# A nanobody against an IS200/IS605 family transposase

Our starting design is a nanobody that lays its CDR3 loop along a target strand, with CDR1 and CDR2 against a neighboring helix. The target is an IS200/IS605 family transposase from unclassified Candidatus Dependentiae.

Target sequence: MYSKLYYHVVWKTKNKEPNIKNEFKKDLYLYIGQIIKTKGWHLIAIGGIENHVHILVQIEPQNTVSDLVCKIKSNSSRFIKLNFDPNFAWQEGYGVLTIDRHSVKRIKNYILNQEEHHKINI

Starting nanobody: QVQLVESGGGVVQPGRSLRLSCAASGSIFSTSDVGWYRQAPGKQRELVASIFSATGITNYADSVKGRFTISRDNSKNTMYLQMNSLKPEDTAVYYCYADEYYWRNDILIYDPDYWGQGTQVTVSS

This is the structural model for those sequences.
Amino acid sequence: MYSKLYYHVVWKTKNKEPNIKNEFKKDLYLYIGQIIKTKGWHLIAIGGIENHVHILVQIEPQNTVSDLVCKIKSNSSRFIKLNFDPNFAWQEGYGVLTIDRHSVKRIKNYILNQEEHHKINI
Amino acid sequence: QVQLVESGGGVVQPGRSLRLSCAASGSIFSTSDVGWYRQAPGKQRELVASIFSATGITNYADSVKGRFTISRDNSKNTMYLQMNSLKPEDTAVYYCYADEYYWRNDILIYDPDYWGQGTQVTVSS
């Protein structure tokens, strides 16, 4: 109830390969959303392009971003490998920034406008 | 504006069953991830059970696996939680929720979520 812990989290495909293909991108994002909700966390937005994923998420103070990312990567790589691309892999590591309440709208808009700006500097 | 209303809570003895219902005033359950949270006094709210809209896959907290069953009837805009073999530890206010999602271009957005007012479940002898 009193926890307002917002994070902007980013991770990439192995070697930045552009292998998040349009044919499965929406299925992948919905699957990631399911993983997040299984942990009882609140997903606000998910987006990205062919070689990385951004999420804006609220998590509970007893949970860690490292555990969240680990769960997402392991389950989603298996999902992609089994159904779409057996060679798919995520790059080790991730970026994370804490987001204050006033910045949540701005970061959501950044995620929403990635394709329009054509500037991918992650 | 869609509203969610829980019903079916009450006071029961350990080992008994209750069935909670959550009725929506609109047709949102087919486009939402839905489920139940509970909150006991002095504790953080915890996820009990959920149904993911896209796959229909259900998920349960470890503490309720094998005892609780979540289901939905989209034609009646109603979701259910069957709670069997109730324990004193299940005592809480139970909230149904719906996280409606939509796409904007290729971006998945969850906004806004809907919550019921809650229904009290008390398990005591």

Every structure and outcome here comes from computation, with nothing measured at the bench. Numbering is sequential along each chain, not by an antibody scheme.

The binder's Leu108 and Tyr110 make backbone hydrogen bonds with Ile46 and Ile44 of the target strand. On the helix, binder Asp33 and Asp99 form salt bridges with Lys37, and Asp106 with Lys25. We compare each mutant with the baseline, the best design so far.

## The strand and its flanking helices

We begin with F52H + L108S + Y110D, which the calculation disfavors. The binder gives up Phe52, against target Gln34 and Lys37; Leu108, against Tyr29, Leu30 and Ile46; and Tyr110, against Leu43. Polar replacements plausibly sacrifice that packing, but the mutant cannot be placed reliably, so its contacts are unknown.

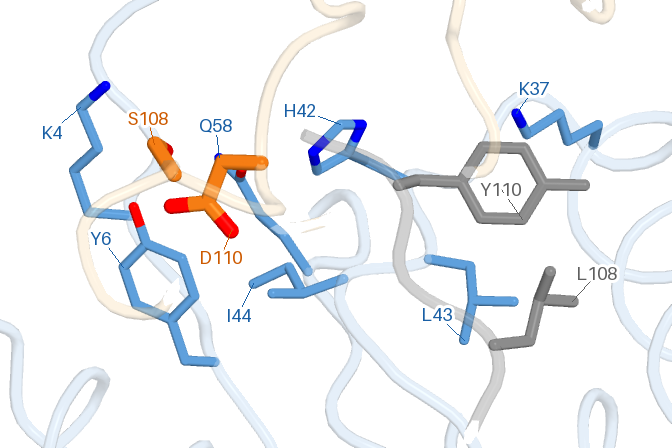
L108S + Y110D overlaid on the baseline pose near target Leu43 and Ile44, with old side chains gray, new ones orange and target residues blue. These views use one predicted model apiece and draw its polar contacts as dashes; some don't hold up in repeat predictions, and the text doesn't count them.

With N59D + L108I + Y110R, predicted affinity falls. Binder Asn59 only grazes target Thr38, while the other two positions pair with the strand. Altered branching and a new charge might disturb that fit, though no dependable pose shows it.

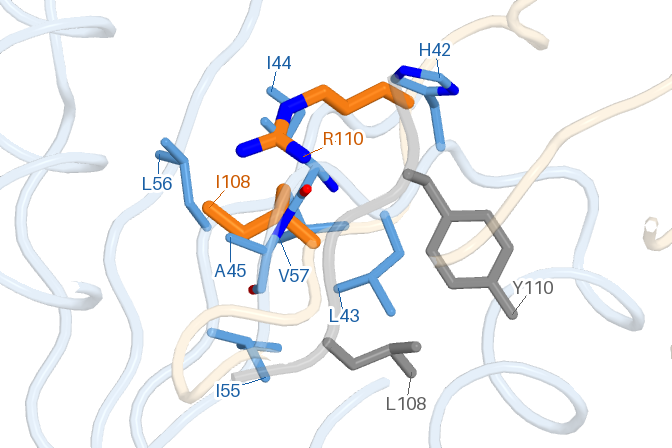
L108I + Y110R overlaid on the baseline pose, near target Leu43, Ile44 and Ala45.

F52D + R104K + D106N is predicted to impair binding. It removes the CDR2 ring, changes the arginine resting on target Leu112, and neutralizes the partner of target Lys25. The mutant's placement is uncertain, and we cannot separate these effects.

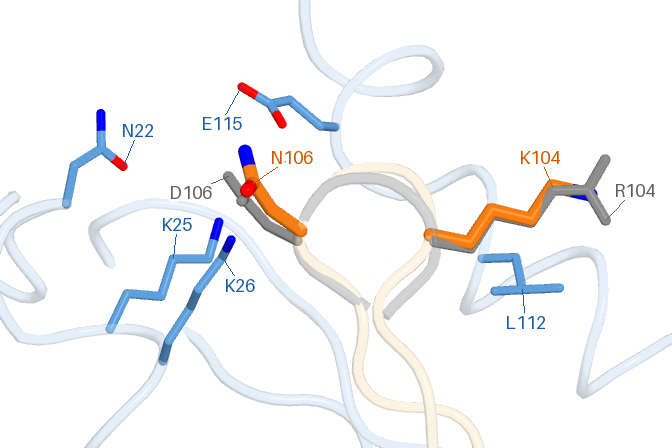
R104K + D106N with target Lys25, Leu112 and Glu115.

F52T + I107M + Y110F is also disfavored. Binder Ile107 sits against target Gly47, Ile111 and Leu112. Both CDR3 replacements remain hydrophobic, so we might suspect the lost ring at 52, but without a trustworthy pose that is a guess.

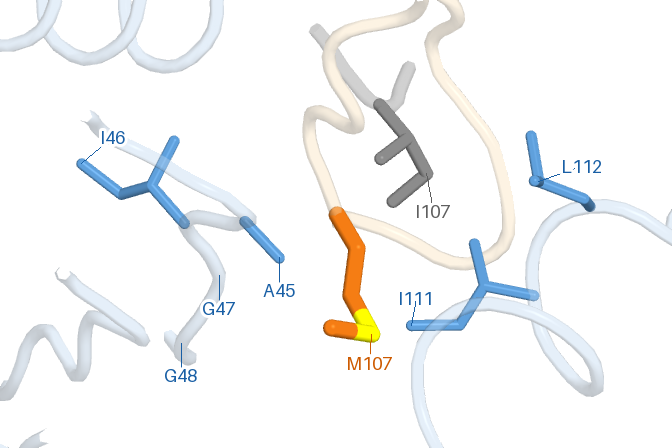
I107M beside target Gly47, Ile111 and Leu112.

Y101A + D106Y lowers predicted affinity. Alanine removes a ring that covers target Leu30, and tyrosine cannot keep the salt bridge to target Lys25. Either could matter, and the new geometry is unresolved.

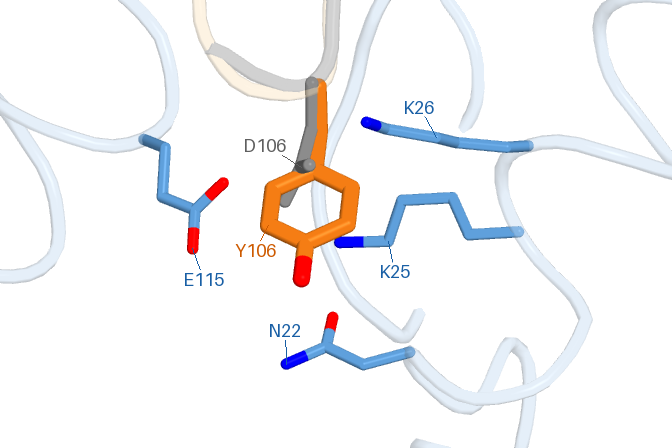
D106Y near target Lys25, Lys26 and Glu115.

The calculation disfavors F52T + L108Y + D113N. Binder Asp113 has no steady partner in the baseline, so likelier causes are the loss of Phe52 or tyrosine crowding the site Leu108 fills. No clear pose emerges to decide.

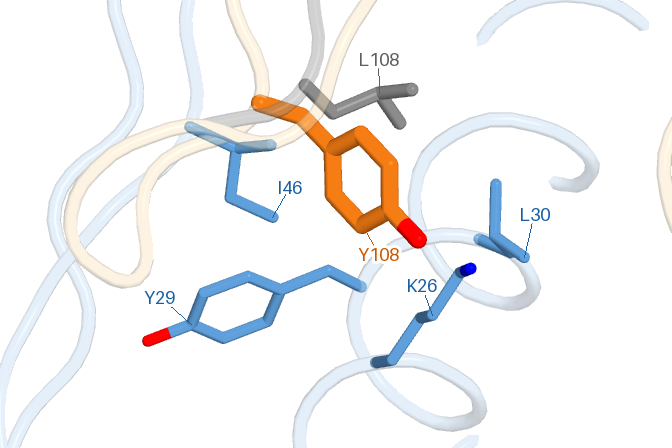
L108Y among target Tyr29, Leu30 and Ile46.

For R104F + L108F, predicted affinity drops. The original side chains rest on target Leu112 and on Tyr29, Leu30 and Ile46. Phenylalanine suits such greasy surfaces in principle, yet the mutant finds no convincing placement, suggesting that shape matters too.

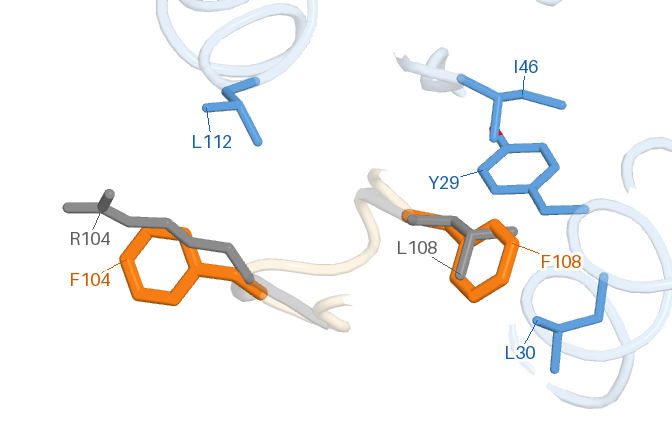
R104F + L108F with target Tyr29, Leu30, Ile46 and Leu112.

W103E + D106E is predicted to weaken binding. Binder Trp103 spreads across target Lys26, Tyr29 and Leu30, a largely nonpolar surface that glutamate probably suits poorly. Position 106 stays acidic but lengthens. Where either glutamate lands is uncertain.

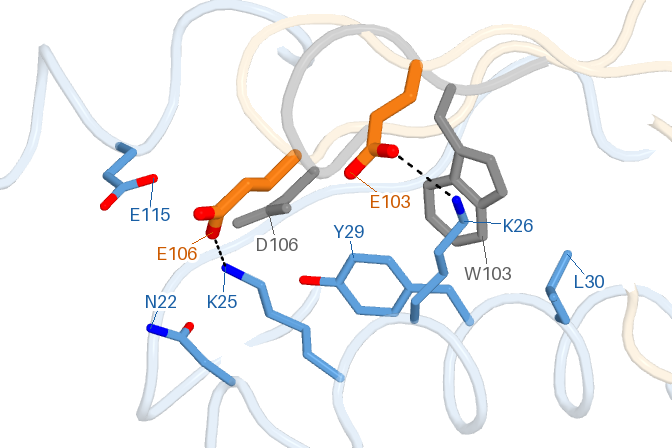
W103E + D106E near target Lys25, Lys26, Tyr29 and Leu30.

R104L + D106E + Y110N is disfavored as well. It retains an acid at a position close to target Glu115 and removes the ring lying on target Leu43. The modelled complex is too unsure to tell us the cause.

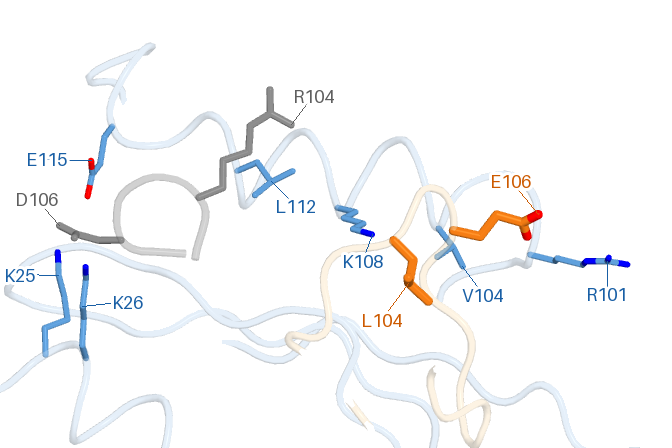
R104L + D106E overlaid on the baseline pose, near target Lys25, Leu112 and Glu115.

Predicted affinity falls with D33N + N59D + I109L. Asparagine gives up a salt bridge to target Lys37, and leucine reshapes a side chain lying against target Lys108 and Leu112. Again, we have no reliable new contacts to interpret.

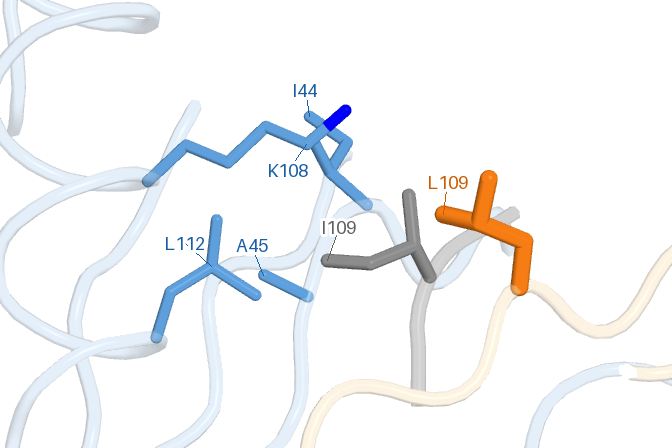
I109L beside target Ala45, Lys108 and Leu112.

## The helix face from Lys25 to Lys37

D99P + W103Y + D106G is predicted to improve binding and becomes the baseline. The salt bridges from binder positions 99 and 106 disappear. Pro99 just brushes target Leu30, Gly106 lightly meets the helix and strand, and Tyr103 keeps only target Lys26 among tryptophan's partners.

The whole pose shifts. Binder Tyr37 gains a hydrogen bond to the backbone of target Gln34, and Arg104 leaves target Leu112. Binder Asp33 now lies on target Leu30, near the like charge of Asp27. Perhaps proline's rigidity and glycine's freedom let CDR3 settle better, but no replacement can be credited alone.

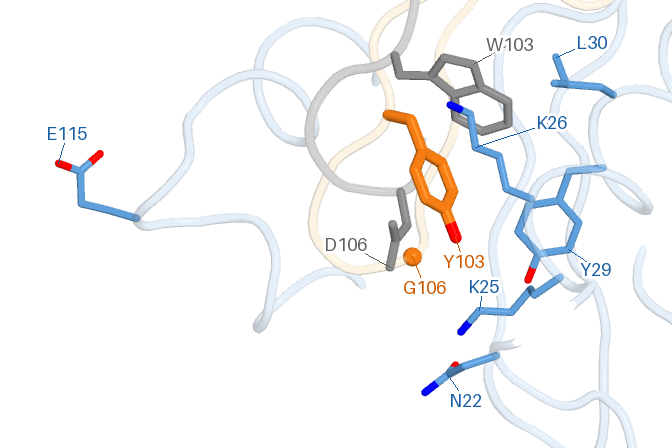
W103Y + D106G with target Lys25, Lys26, Tyr29 and Leu30.

On this baseline, I57A + Y101W + G106P is strongly disfavored. Binder Ile57 contacts target Asn83 and Phe84, while Tyr101 hydrogen-bonds to target Lys26 and covers Leu30. Alanine shortens the first, tryptophan lacks the second's hydroxyl, and proline restricts the loop. Any might contribute, as no dependable pose remains.

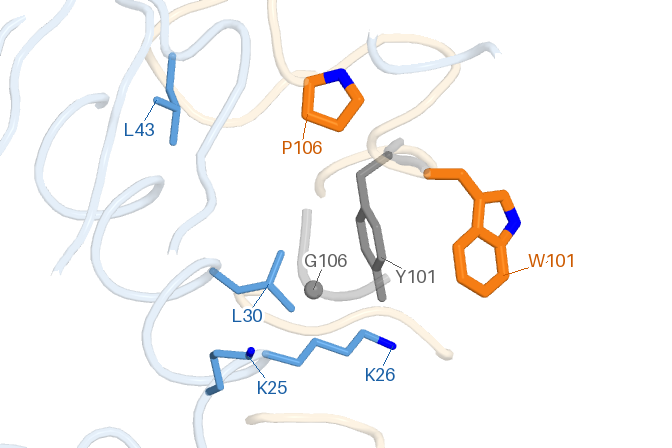
Y101W + G106P overlaid on the baseline pose, near target Lys25, Lys26 and Leu30.

With F52Y + N105S, predicted affinity falls sharply. Binder Asn105 has no lasting contact, whereas Phe52 is now surrounded by target Asp27, Leu30, Tyr31, Gln34 and Phe79. An added hydroxyl may be hard to accommodate there, although the mutant cannot be positioned well enough to check.

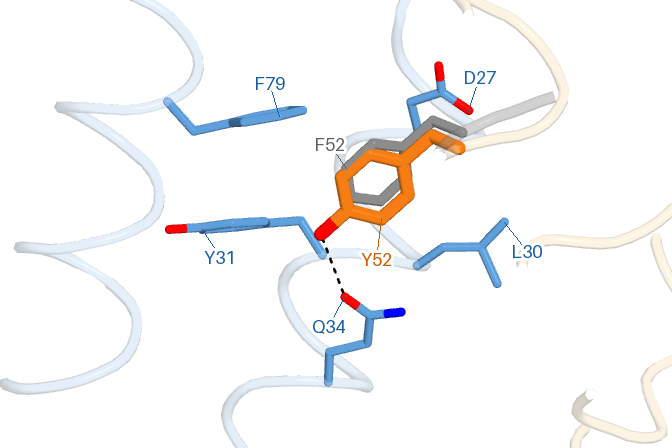
F52Y among target Asp27, Leu30, Tyr31, Gln34 and Phe79.

S50G + Y102N is predicted to impair binding greatly. Glycine lacks the hydroxyl of binder Ser50, which hydrogen-bonds to target Gln34. Binder Tyr102 has no steady target partner but could support the loop. With the pose uncertain, both explanations stay open.

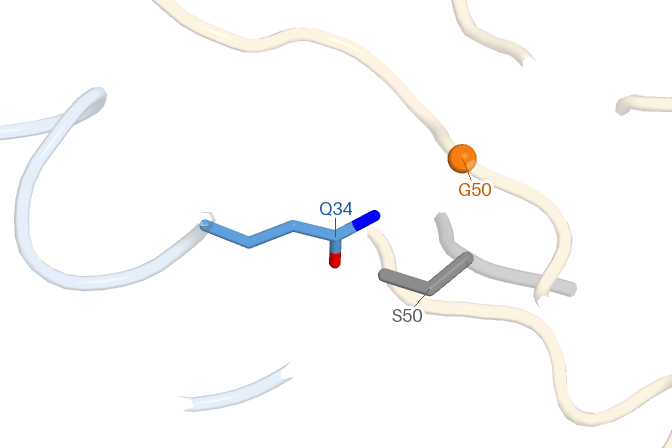
S50G beside target Gln34.

## Around Asp27, Leu112 and the strand edge

D33I + I107A is strongly favored by the calculation, and we carry it forward. Where binder Asp33 sits near the negative Asp27 of the target, Ile33 nestles against Leu30, Tyr31 and Gln34. Trading repulsion for nonpolar packing is an attractive explanation. However, position 107 changes too, with alanine touching target Leu112 instead of Ile111, so the credit may be shared. The gain comes despite binder Tyr37 losing its contacts with target Gln34 and Lys37.

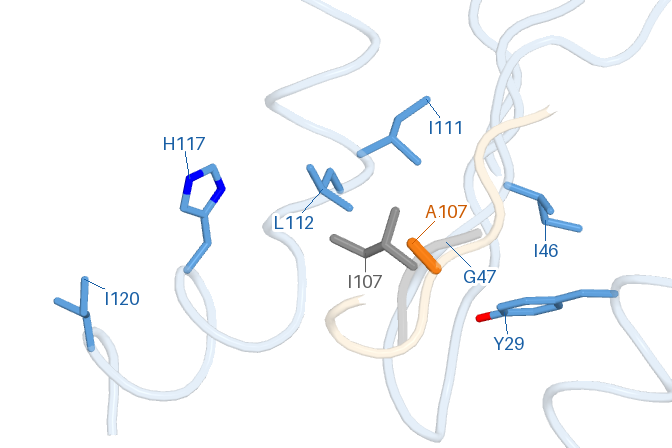
I107A near target Gly47, Ile111 and Leu112.

T31N + T55A + P99D sends predicted affinity steeply down. Binder Asp99 recovers its salt bridge to target Lys37, but positions 31 and 55 lose their light touches on the helix. Despite some new packing elsewhere, binder Ile33, Phe52 and Ile57 part from target Gln34, Asp27 and Asn83, respectively. The salt bridge apparently cannot make up for the altered fit.

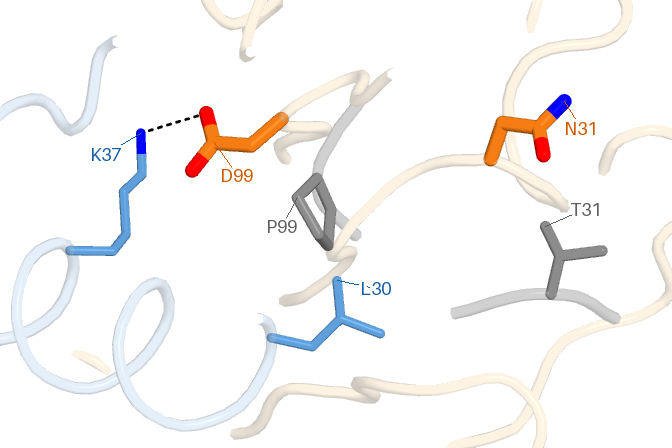
T31N + P99D with target Leu30 and Lys37.

A54T + T55A + Y110K is heavily disfavored. Binder Thr54 gains a hydrogen bond to target Asp27, which position 55 no longer brushes. Lys110 keeps the backbone pairing with target Ile44 but lacks tyrosine's contact with Leu43, and binder Tyr101 lets go of target Lys26. Those losses may outweigh the gains. Notice that T55A also appears in the previous mutant and could contribute to both results.

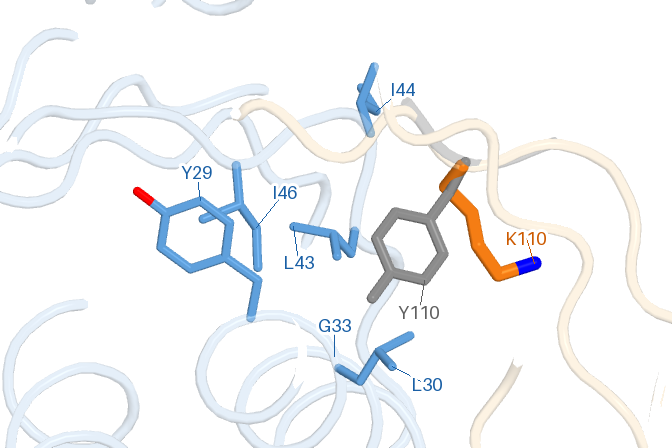
Y110K near target Leu43, Ile44 and Ile46.

## The interface as a whole

The best design carries D33I + D99P + W103Y + D106G + I107A and is predicted to bind far better than the start.

Final nanobody: QVQLVESGGGVVQPGRSLRLSCAASGSIFSTSIVGWYRQAPGKQRELVASIFSATGITNYADSVKGRFTISRDNSKNTMYLQMNSLKPEDTAVYYCYAPEYYYRNGALIYDPDYWGQGTQVTVSS

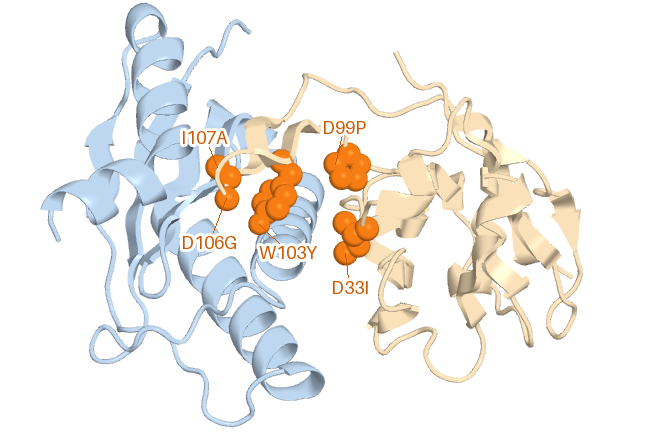
The final complex, with the target pale blue, the binder pale orange and side chains that differ from the start as orange spheres.

So what does this target want? Along the strand, the predictions favor backbone pairing through binder Leu108 and Tyr110, with the leucine against target Tyr29, Leu30 and Ile46 and the ring on Leu43. Binder Arg104, Ala107 and Ile109 cover target Leu112, and the favored loop has proline at 99 and glycine at 106.

On the helical face, they favor hydrophobic Ile33 and Phe52 around target Tyr31, with Ile57 on target Phe84. Binder Tyr101 and Tyr103 lie against target Lys26, Ser50 and Tyr37 hydrogen-bond to target Gln34 and Thr38, and Asp113 supplies the salt bridge to target Lys37.

Because the replacements all come in groups, the cautions are inferences. The predictions lean against an acid at binder position 33 near target Asp27, against replacing Phe52, Leu108 or Tyr110, and against gaining a salt bridge or hydrogen bond at the expense of the surrounding fit.